Mutations in a nanobody designed against a STAS domain-containing protein

The target is a STAS domain-containing protein from Geobacteraceae.

Target sequence: MTEIVFVNDNHITFQGSCSREEAAELHRALVCRLTELVERKAEQAELDLRQVDRIDACGCQLLALFLEDLRRHGITPAACQLGPELAAQVSLLGFSETFSVLPSL

Starting nanobody, numbered sequentially along the chain: QVQLQESGGGLVQSGGSLRLSCAASRNISDFNIMGWYRQAPGNQRELVASITTQDRTRYVDSVKGRFTISRDIAENTVYLQMNSLNPEDTAVYYCKGIIISLGSSEEYWGKGTQVTVSS

Here is the predicted structure of the unmutated complex.
Amino acid sequence: MTEIVFVNDNHITFQGSCSREEAAELHRALVCRLTELVERKAEQAELDLRQVDRIDACGCQLLALFLEDLRRHGITPAACQLGPELAAQVSLLGFSETFSVLPSL
Amino acid sequence: QVQLQESGGGLVQSGGSLRLSCAASRNISDFNIMGWYRQAPGNQRELVASITTQDRTRYVDSVKGRFTISRDIAENTVYLQMNSLNPEDTAVYYCKGIIISLGSSEEYWGKGTQVTVSS
């Protein structure tokens, strides 16, 4: 089960698994957070995935869509923090560019 | 396909009240954000109030305490209760709905309803 927690309005923390089995819950959580950020007219958002232990292509695609949607609404993904094992998984799946928001702060 | 239809505008004396309604052609639970905007002559359209699917509300400072946004899912309608109206509230009021989906989002506007507050 993936939980998303807002800290200081624009900080989104993920934990657990971002995989096909959690896709419906992740999708709903991402839409909920996007809705809040759009309603507040946020200028930036930060993603913290350091507590995520597993990801697959489905999870990567959902997060890629979320990052693209942030940009479409004028919300800059200021940081996308991955743990070293997740970064390796993301790279093997071919999604390294999707999560490469540093050092563009 | 998706239509928003405002009603309840009109002429009212200063200090009076009006309730605006926005009926939707589809389930209002589908809109992640619904809201009311207004445009006075010579001004840009501005947000007045918004409400999310989680019933979180937001108001522009000039209407706080006087206006209340609400929704009735059974009647498929969003309301703006406007109390203690003053002439500066005179404007065309527009209903807006936003459907947010990953990979796309869609904005819908009503045609507007005139609110005129006489002194």

All structures and effects on binding described here come from computed models of the complex, not from measurements.

The first step applies Asn32→Thr/Arg56→Lys/Ile100→Met to the starting binder, the initial reference. Asn32 in CDR1 rests against target Thr35, Arg56 in CDR2 forms a salt bridge with target Glu36, and Ile100 in CDR3 lies on target Leu34, Thr35 and Val38. With these mutations in place, the reference is predicted to be by far the better binder. The variant has no reliable binding geometry, so the loss cannot be traced to one mutation.

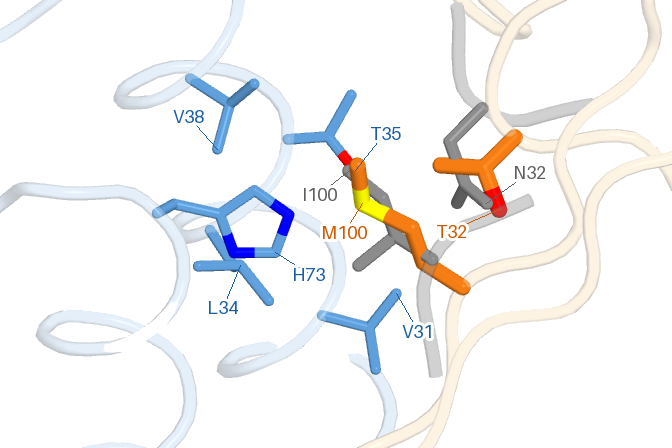
Ile100→Met and Asn32→Thr near target Val31, Leu34, Thr35, Val38 and His73, with old side chains in gray, new ones in orange and target residues in blue. Each close-up shows one of several predicted models, with close polar atoms joined by dashes; the description keeps to bonds found in a majority of the models.

Step 2 tests Ser50→Tyr/Gln54→Lys/Ile100→Trp. Besides Ile100, this affects Ser50, which hydrogen-bonds to target Glu39, and Gln54, which grazes target Cys32 and Glu36. The model suggests that affinity ends up far lower than before. The complex is not modelled convincingly; two large aromatic rings may crowd the target helix, although neither is tested alone.

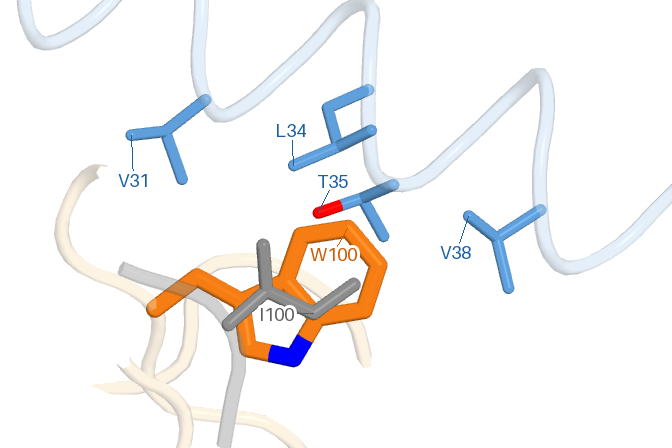
Ile100→Trp beside target Val31, Leu34, Thr35 and Val38.

Step 3 makes Thr52→Leu, at a CDR2 residue lying against target Glu39. The mutation is expected to leave affinity essentially intact, and the reference stays. Leucine keeps that contact and also reaches target Thr35, which suggests room for a larger side chain but little benefit from it.

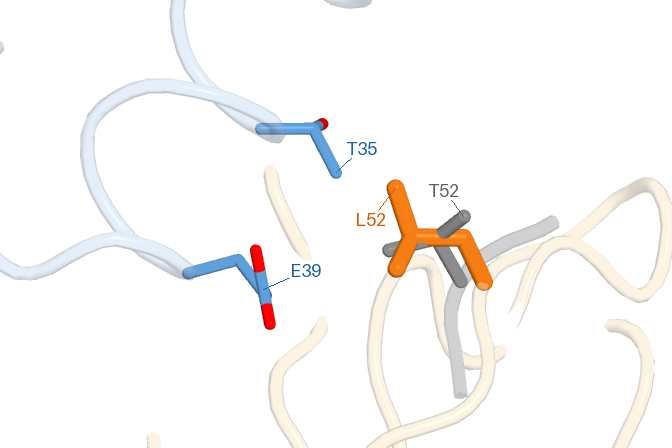
Thr52→Leu beside target Thr35 and Glu39.

Step 4 introduces Thr53→Asn/Arg56→Ser in CDR2. Thr53 has no consistent contact, while Arg56 pairs with target Glu36. With these mutations, the binder is predicted to grip the target better, and it becomes the reference. Asn53 brushes target Thr35, Ser56 brushes target Glu39, and the unchanged Thr52 now also rests on Thr35. The salt bridge thus appears dispensable. The loop may sit more snugly against the helix, but the contributions of the two mutations are not separated.

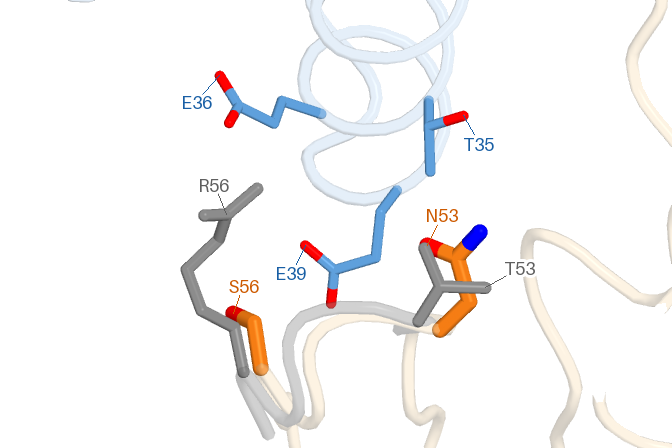
Arg56→Ser and Thr53→Asn with target Thr35, Glu36 and Glu39.

Step 5 is Ile98→Leu, at a CDR3 residue in marginal contact with target Val38. Modelling places the variant level with the reference, and it is not adopted. Leucine lightly touches target Val38 and His73, consistent with a peripheral site that accepts either isomer.

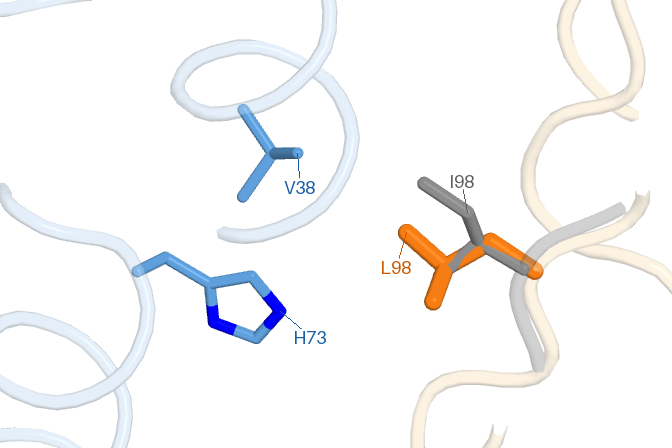
Ile98→Leu near target Val38 and His73.

Step 6 combines Leu102→Phe/Gly103→Ser in CDR3. Leu102 nestles among target His27, Leu30, Val31, Leu65 and Phe66, and the Gly103 backbone hydrogen-bonds to target Asp69. If both are changed, the reference is expected to remain much the stronger binder. No dependable arrangement of the complex emerges. The ring may be too large for this mostly hydrophobic pocket, or serine may restrict a backbone conformation that glycine allows.

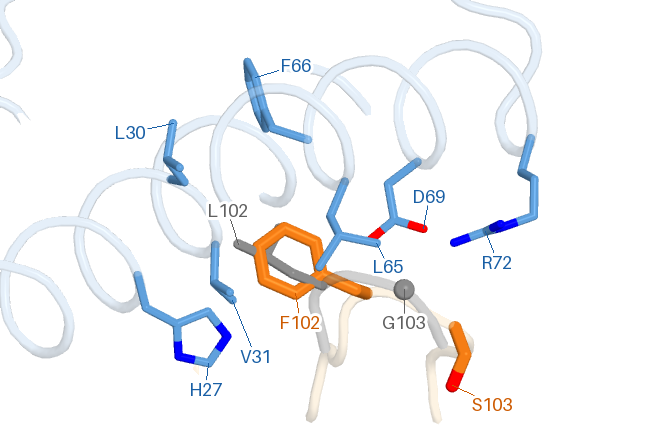
Leu102→Phe and Gly103→Ser with target His27, Leu30, Val31, Leu65, Phe66, Asp69 and Arg72.

Step 7 makes the single mutation Ile100→Ser, replacing the side chain that covers target Leu34, Thr35 and Val38. The model suggests that this leaves affinity far lower, and it no longer places the binder with any certainty. A small polar residue probably cannot bury this largely nonpolar face of the helix, which points to position 100 as an anchor.

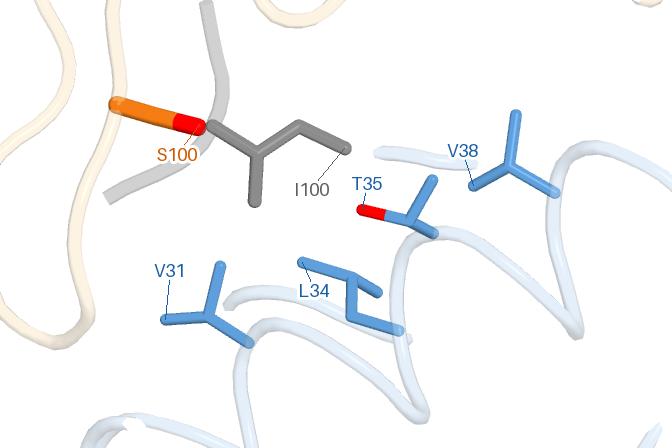
Ile100→Ser beside target Val31, Leu34, Thr35 and Val38.

Step 8 tests Asn32→Leu/Arg58→Lys/Ser105→Glu. In the reference, Asn32 both touches and hydrogen-bonds to target Thr35, Arg58 lies against target Glu39, and Ser105 skims target His73. The set is expected to lower affinity sharply. The binding mode becomes uncertain; leucine cannot supply the side-chain hydrogen bond of Asn32, but the other mutations may contribute as well.

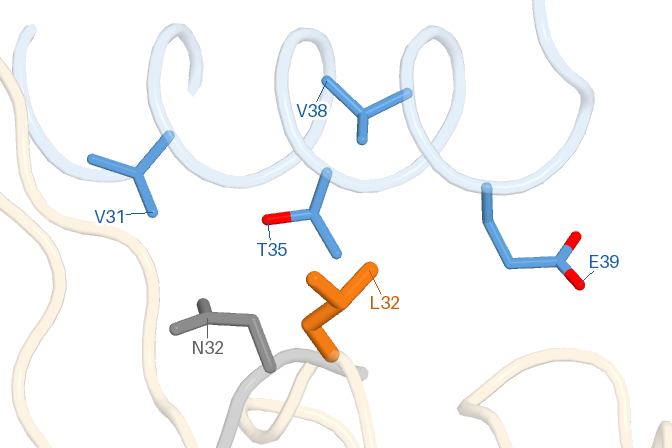
Asn32→Leu near target Val31, Thr35, Val38 and Glu39.

Step 9 applies Asn53→Ser/Leu102→Phe/Gly103→Lys. Asn53 is at the edge of target Thr35, Leu102 fills its pocket, which in this model includes target Leu62, and Gly103 bonds to target Asp69. With these mutations, the binder is predicted to grip far worse. No credible complex forms, even though lysine could in principle pair with Asp69. As in step 6, pocket crowding and loss of glycine are both possible causes.

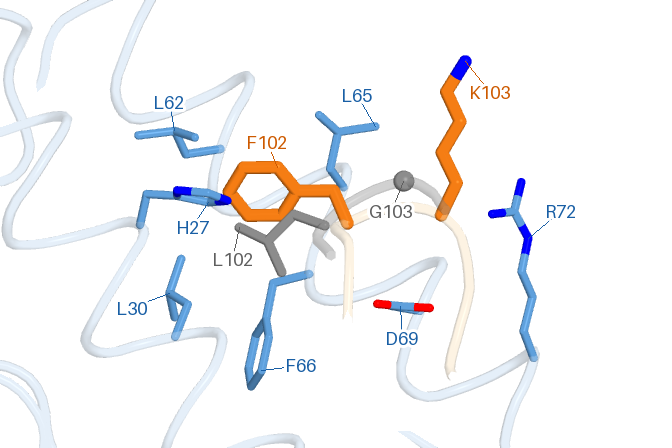
Leu102→Phe and Gly103→Lys with target His27, Leu30, Leu62, Leu65, Phe66, Asp69 and Arg72.

Step 10 pairs Gln54→Asn/Leu102→Phe, altering the faint contact with target Cys32 and Glu36 along with the pocket residue. The computed result falls far below the reference, again without a well-defined complex. Because Gly103 is retained and the change at 54 is conservative and peripheral, phenylalanine is the likelier cause, although it is not isolated.

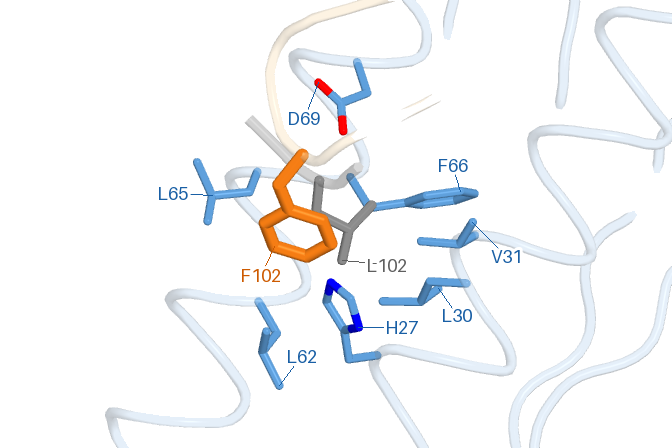
Leu102→Phe among target His27, Leu30, Val31, Leu62, Leu65, Phe66 and Asp69.

Step 11 makes Arg58→Asn, at the CDR2 residue resting on target Glu39. The variant is predicted to match the reference, which is kept. Asparagine stays against Glu39 and hydrogen-bonds to it through backbone groups of both partners. A positive charge therefore seems unnecessary here.

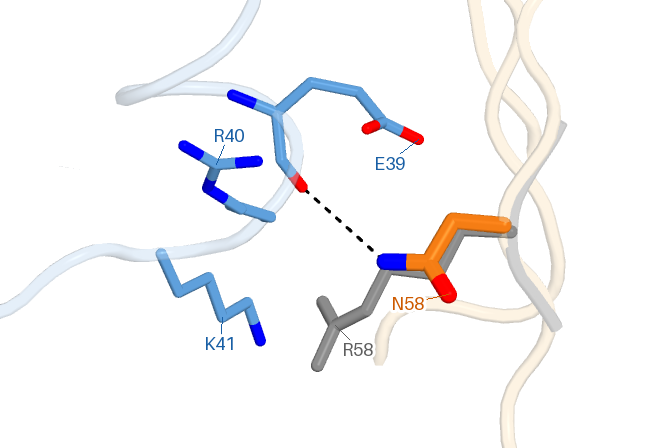
Arg58→Asn beside target Glu39, Arg40 and Lys41.

Step 12 tests Ile100→Leu at the contact with target Leu34, Thr35 and Val38. The model suggests that affinity is higher than before, and this variant becomes the reference. Leucine lies on Leu34 and Thr35 but no longer on Val38, so added contacts do not explain the gain. Moving the branch point away from the backbone may give a better fit while preserving size and hydrophobicity.

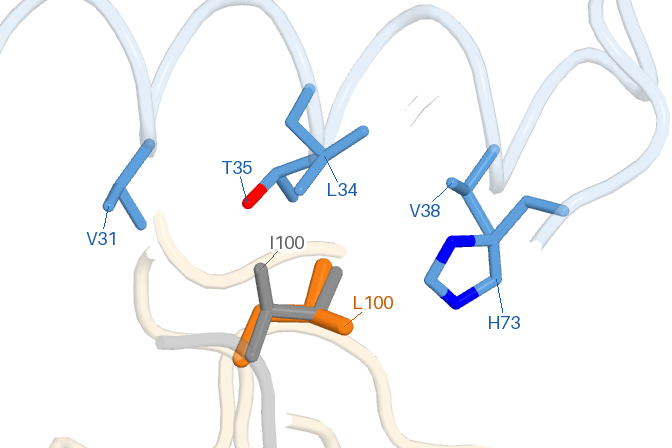
Ile100→Leu with target Val31, Leu34, Thr35, Val38 and His73.

Step 13 introduces Ser50→Asp/Arg58→Ala/Leu100→Ile. Ser50 hydrogen-bonds to target Glu39, Arg58 leans on target Glu39 and Arg40, and Leu100 covers target Leu34 and Thr35. These mutations are expected to lower affinity greatly, and the binder's position is no longer resolved. Isoleucine supported a complex earlier, so the reversion is unlikely to account for the whole loss. Aspartate may repel Glu39, while alanine removes most of the neighbouring side chain.

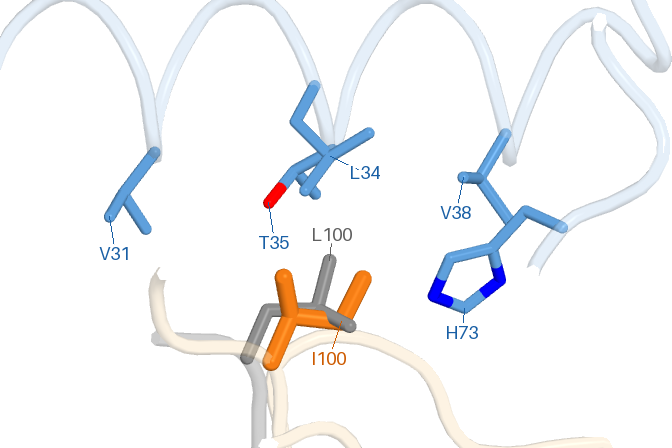
Leu100→Ile with target Val31, Leu34, Thr35, Val38 and His73.

Step 14 is Ser29→Phe, at a CDR1 residue with no persistent target contact. With it, the binder is predicted to grip about the same, and the reference is unchanged. Phenylalanine also stays clear of the target, which probably explains why its bulk has little effect.

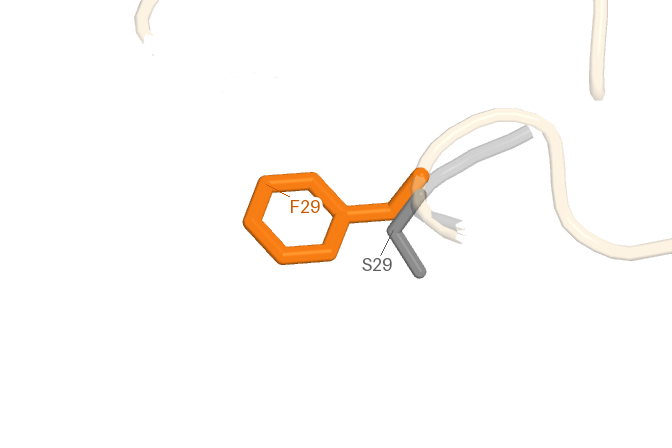
Ser29→Phe, with no target residue close enough to be drawn.

Step 15 makes Gly103→Asp, where the binder backbone bonds to target Asp69. The prediction places this variant far below the reference. The hydrogen bond survives, while elsewhere binder Arg58 leaves target Arg40 and sits near the like charge of target Lys41. The new carboxylate may be repelled by Asp69, or any side chain may strain the loop. The second explanation would also fit the serine and lysine variants, though those carried other mutations.

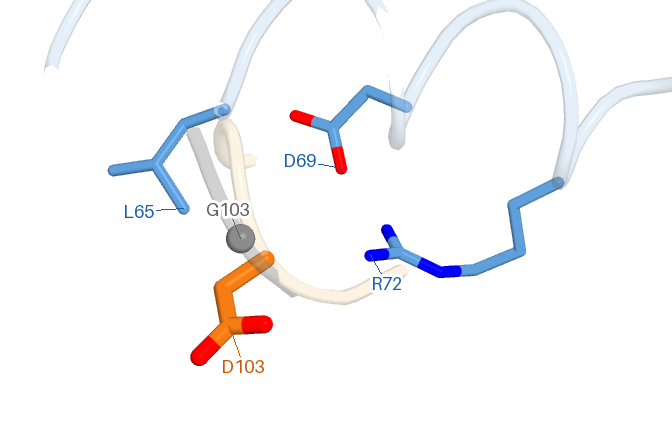
Gly103→Asp near target Leu65, Asp69 and Arg72.

Step 16 combines Leu100→Pro/Ser101→Gly. Leu100 sits on target Leu34 and Thr35, and Ser101 just reaches target Val31 and Asp69. If both are replaced, the reference is expected to bind far better than the variant. The model finds no trustworthy fit. Proline shortens the anchor and constrains the backbone while glycine loosens it, so together they may reshape CDR3.

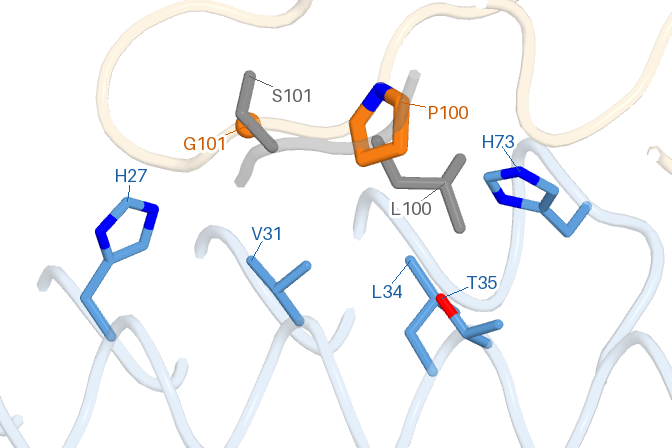
Leu100→Pro and Ser101→Gly with target His27, Val31, Leu34, Thr35 and His73.

Step 17 applies Phe31→Ile/Ile98→Leu/Leu102→Ile. In the reference, binder Phe31 and Ile98 make no steady contact, while Leu102 meets target His27, Leu30, Val31, Leu62, Leu65 and Phe66. The model suggests higher affinity than before, and all three mutations are carried forward. Ile31 remains off the target, Leu98 grazes target Val38 and His73, and Ile102 keeps the pocket contacts except Phe66. These contacts do not clearly explain the gain. Ile98→Leu was neutral in step 5, which hints at a better pocket fit or an indirect effect through CDR1, but neither is isolated.

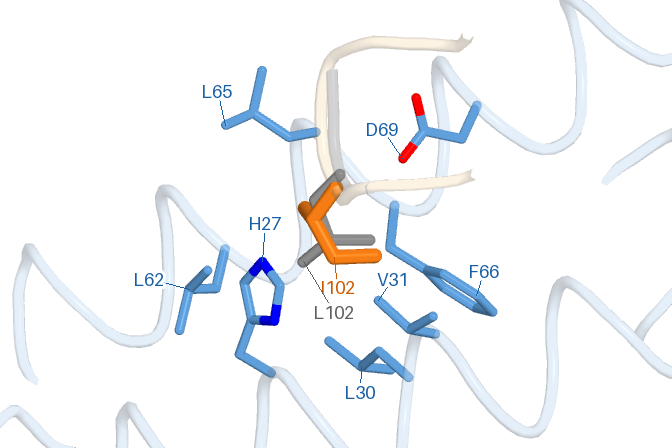
Leu102→Ile among target His27, Leu30, Val31, Leu62, Leu65, Phe66 and Asp69.

Step 18 tests Asn32→Gln/Leu98→Ile/Ser101→Leu. Asn32 hydrogen-bonds to target Thr35, Leu98 lightly touches target Val38 and His73, and Ser101 skirts target His27, Val31 and Asp69. The set is expected to lower affinity and is not adopted. Gln32 rests on target Val31 and Thr35 without the hydrogen bond, Ile98 loses its light contacts, and Leu101 adds no new ones. The lost bond is a plausible cause, though the three effects cannot be separated.

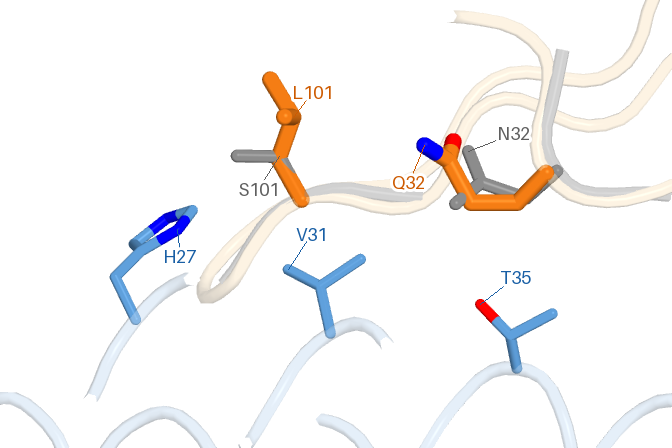
Asn32→Gln and Ser101→Leu near target His27, Val31 and Thr35.

The best design is therefore the variant from step 17, which differs from the start by Phe31→Ile/Thr53→Asn/Arg56→Ser/Ile98→Leu/Ile100→Leu/Leu102→Ile. It is predicted to bind far better than the starting nanobody, with a confidently modelled interface.

Final sequence: QVQLQESGGGLVQSGGSLRLSCAASRNISDINIMGWYRQAPGNQRELVASITNQDSTRYVDSVKGRFTISRDIAENTVYLQMNSLNPEDTAVYYCKGLILSIGSSEEYWGKGTQVTVSS

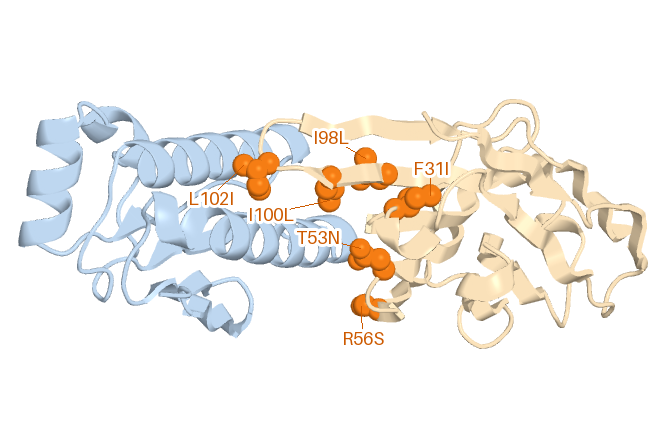
The whole final complex, with the target in pale blue, the binder in pale orange and side chains that differ from the start as orange spheres.

Against this target, the predictions favor two branched aliphatic side chains in CDR3: leucine at binder position 100, on target Leu34 and Thr35, and isoleucine or leucine at 102, in the pocket formed by target His27, Leu30, Val31, Leu62 and Leu65. They favor glycine at 103, with its backbone bonded to target Asp69. They also favor keeping two small polar hydrogen-bonding residues, Asn32 for target Thr35 and Ser50 for target Glu39, although these were only ever changed alongside other positions. Binder Ile33, never varied, lies across target Thr35, Val38 and Glu39, and positions 52 and 58 add to the contact around Glu39. Positions 29, 52, 58 and 98 each tolerate the single substitution tested, and the salt bridge from position 56 appears unnecessary.

The clearest mutations to avoid are serine at 100 and aspartate at 103, each predicted to weaken binding greatly on its own. Phenylalanine at 102 appears only in much poorer designs, as do methionine, tryptophan and proline at 100 and tyrosine or aspartate at 50, though always with other mutations. Overall, the predictions favor refining the shape of the aliphatic anchors over enlarging them or adding charge nearby.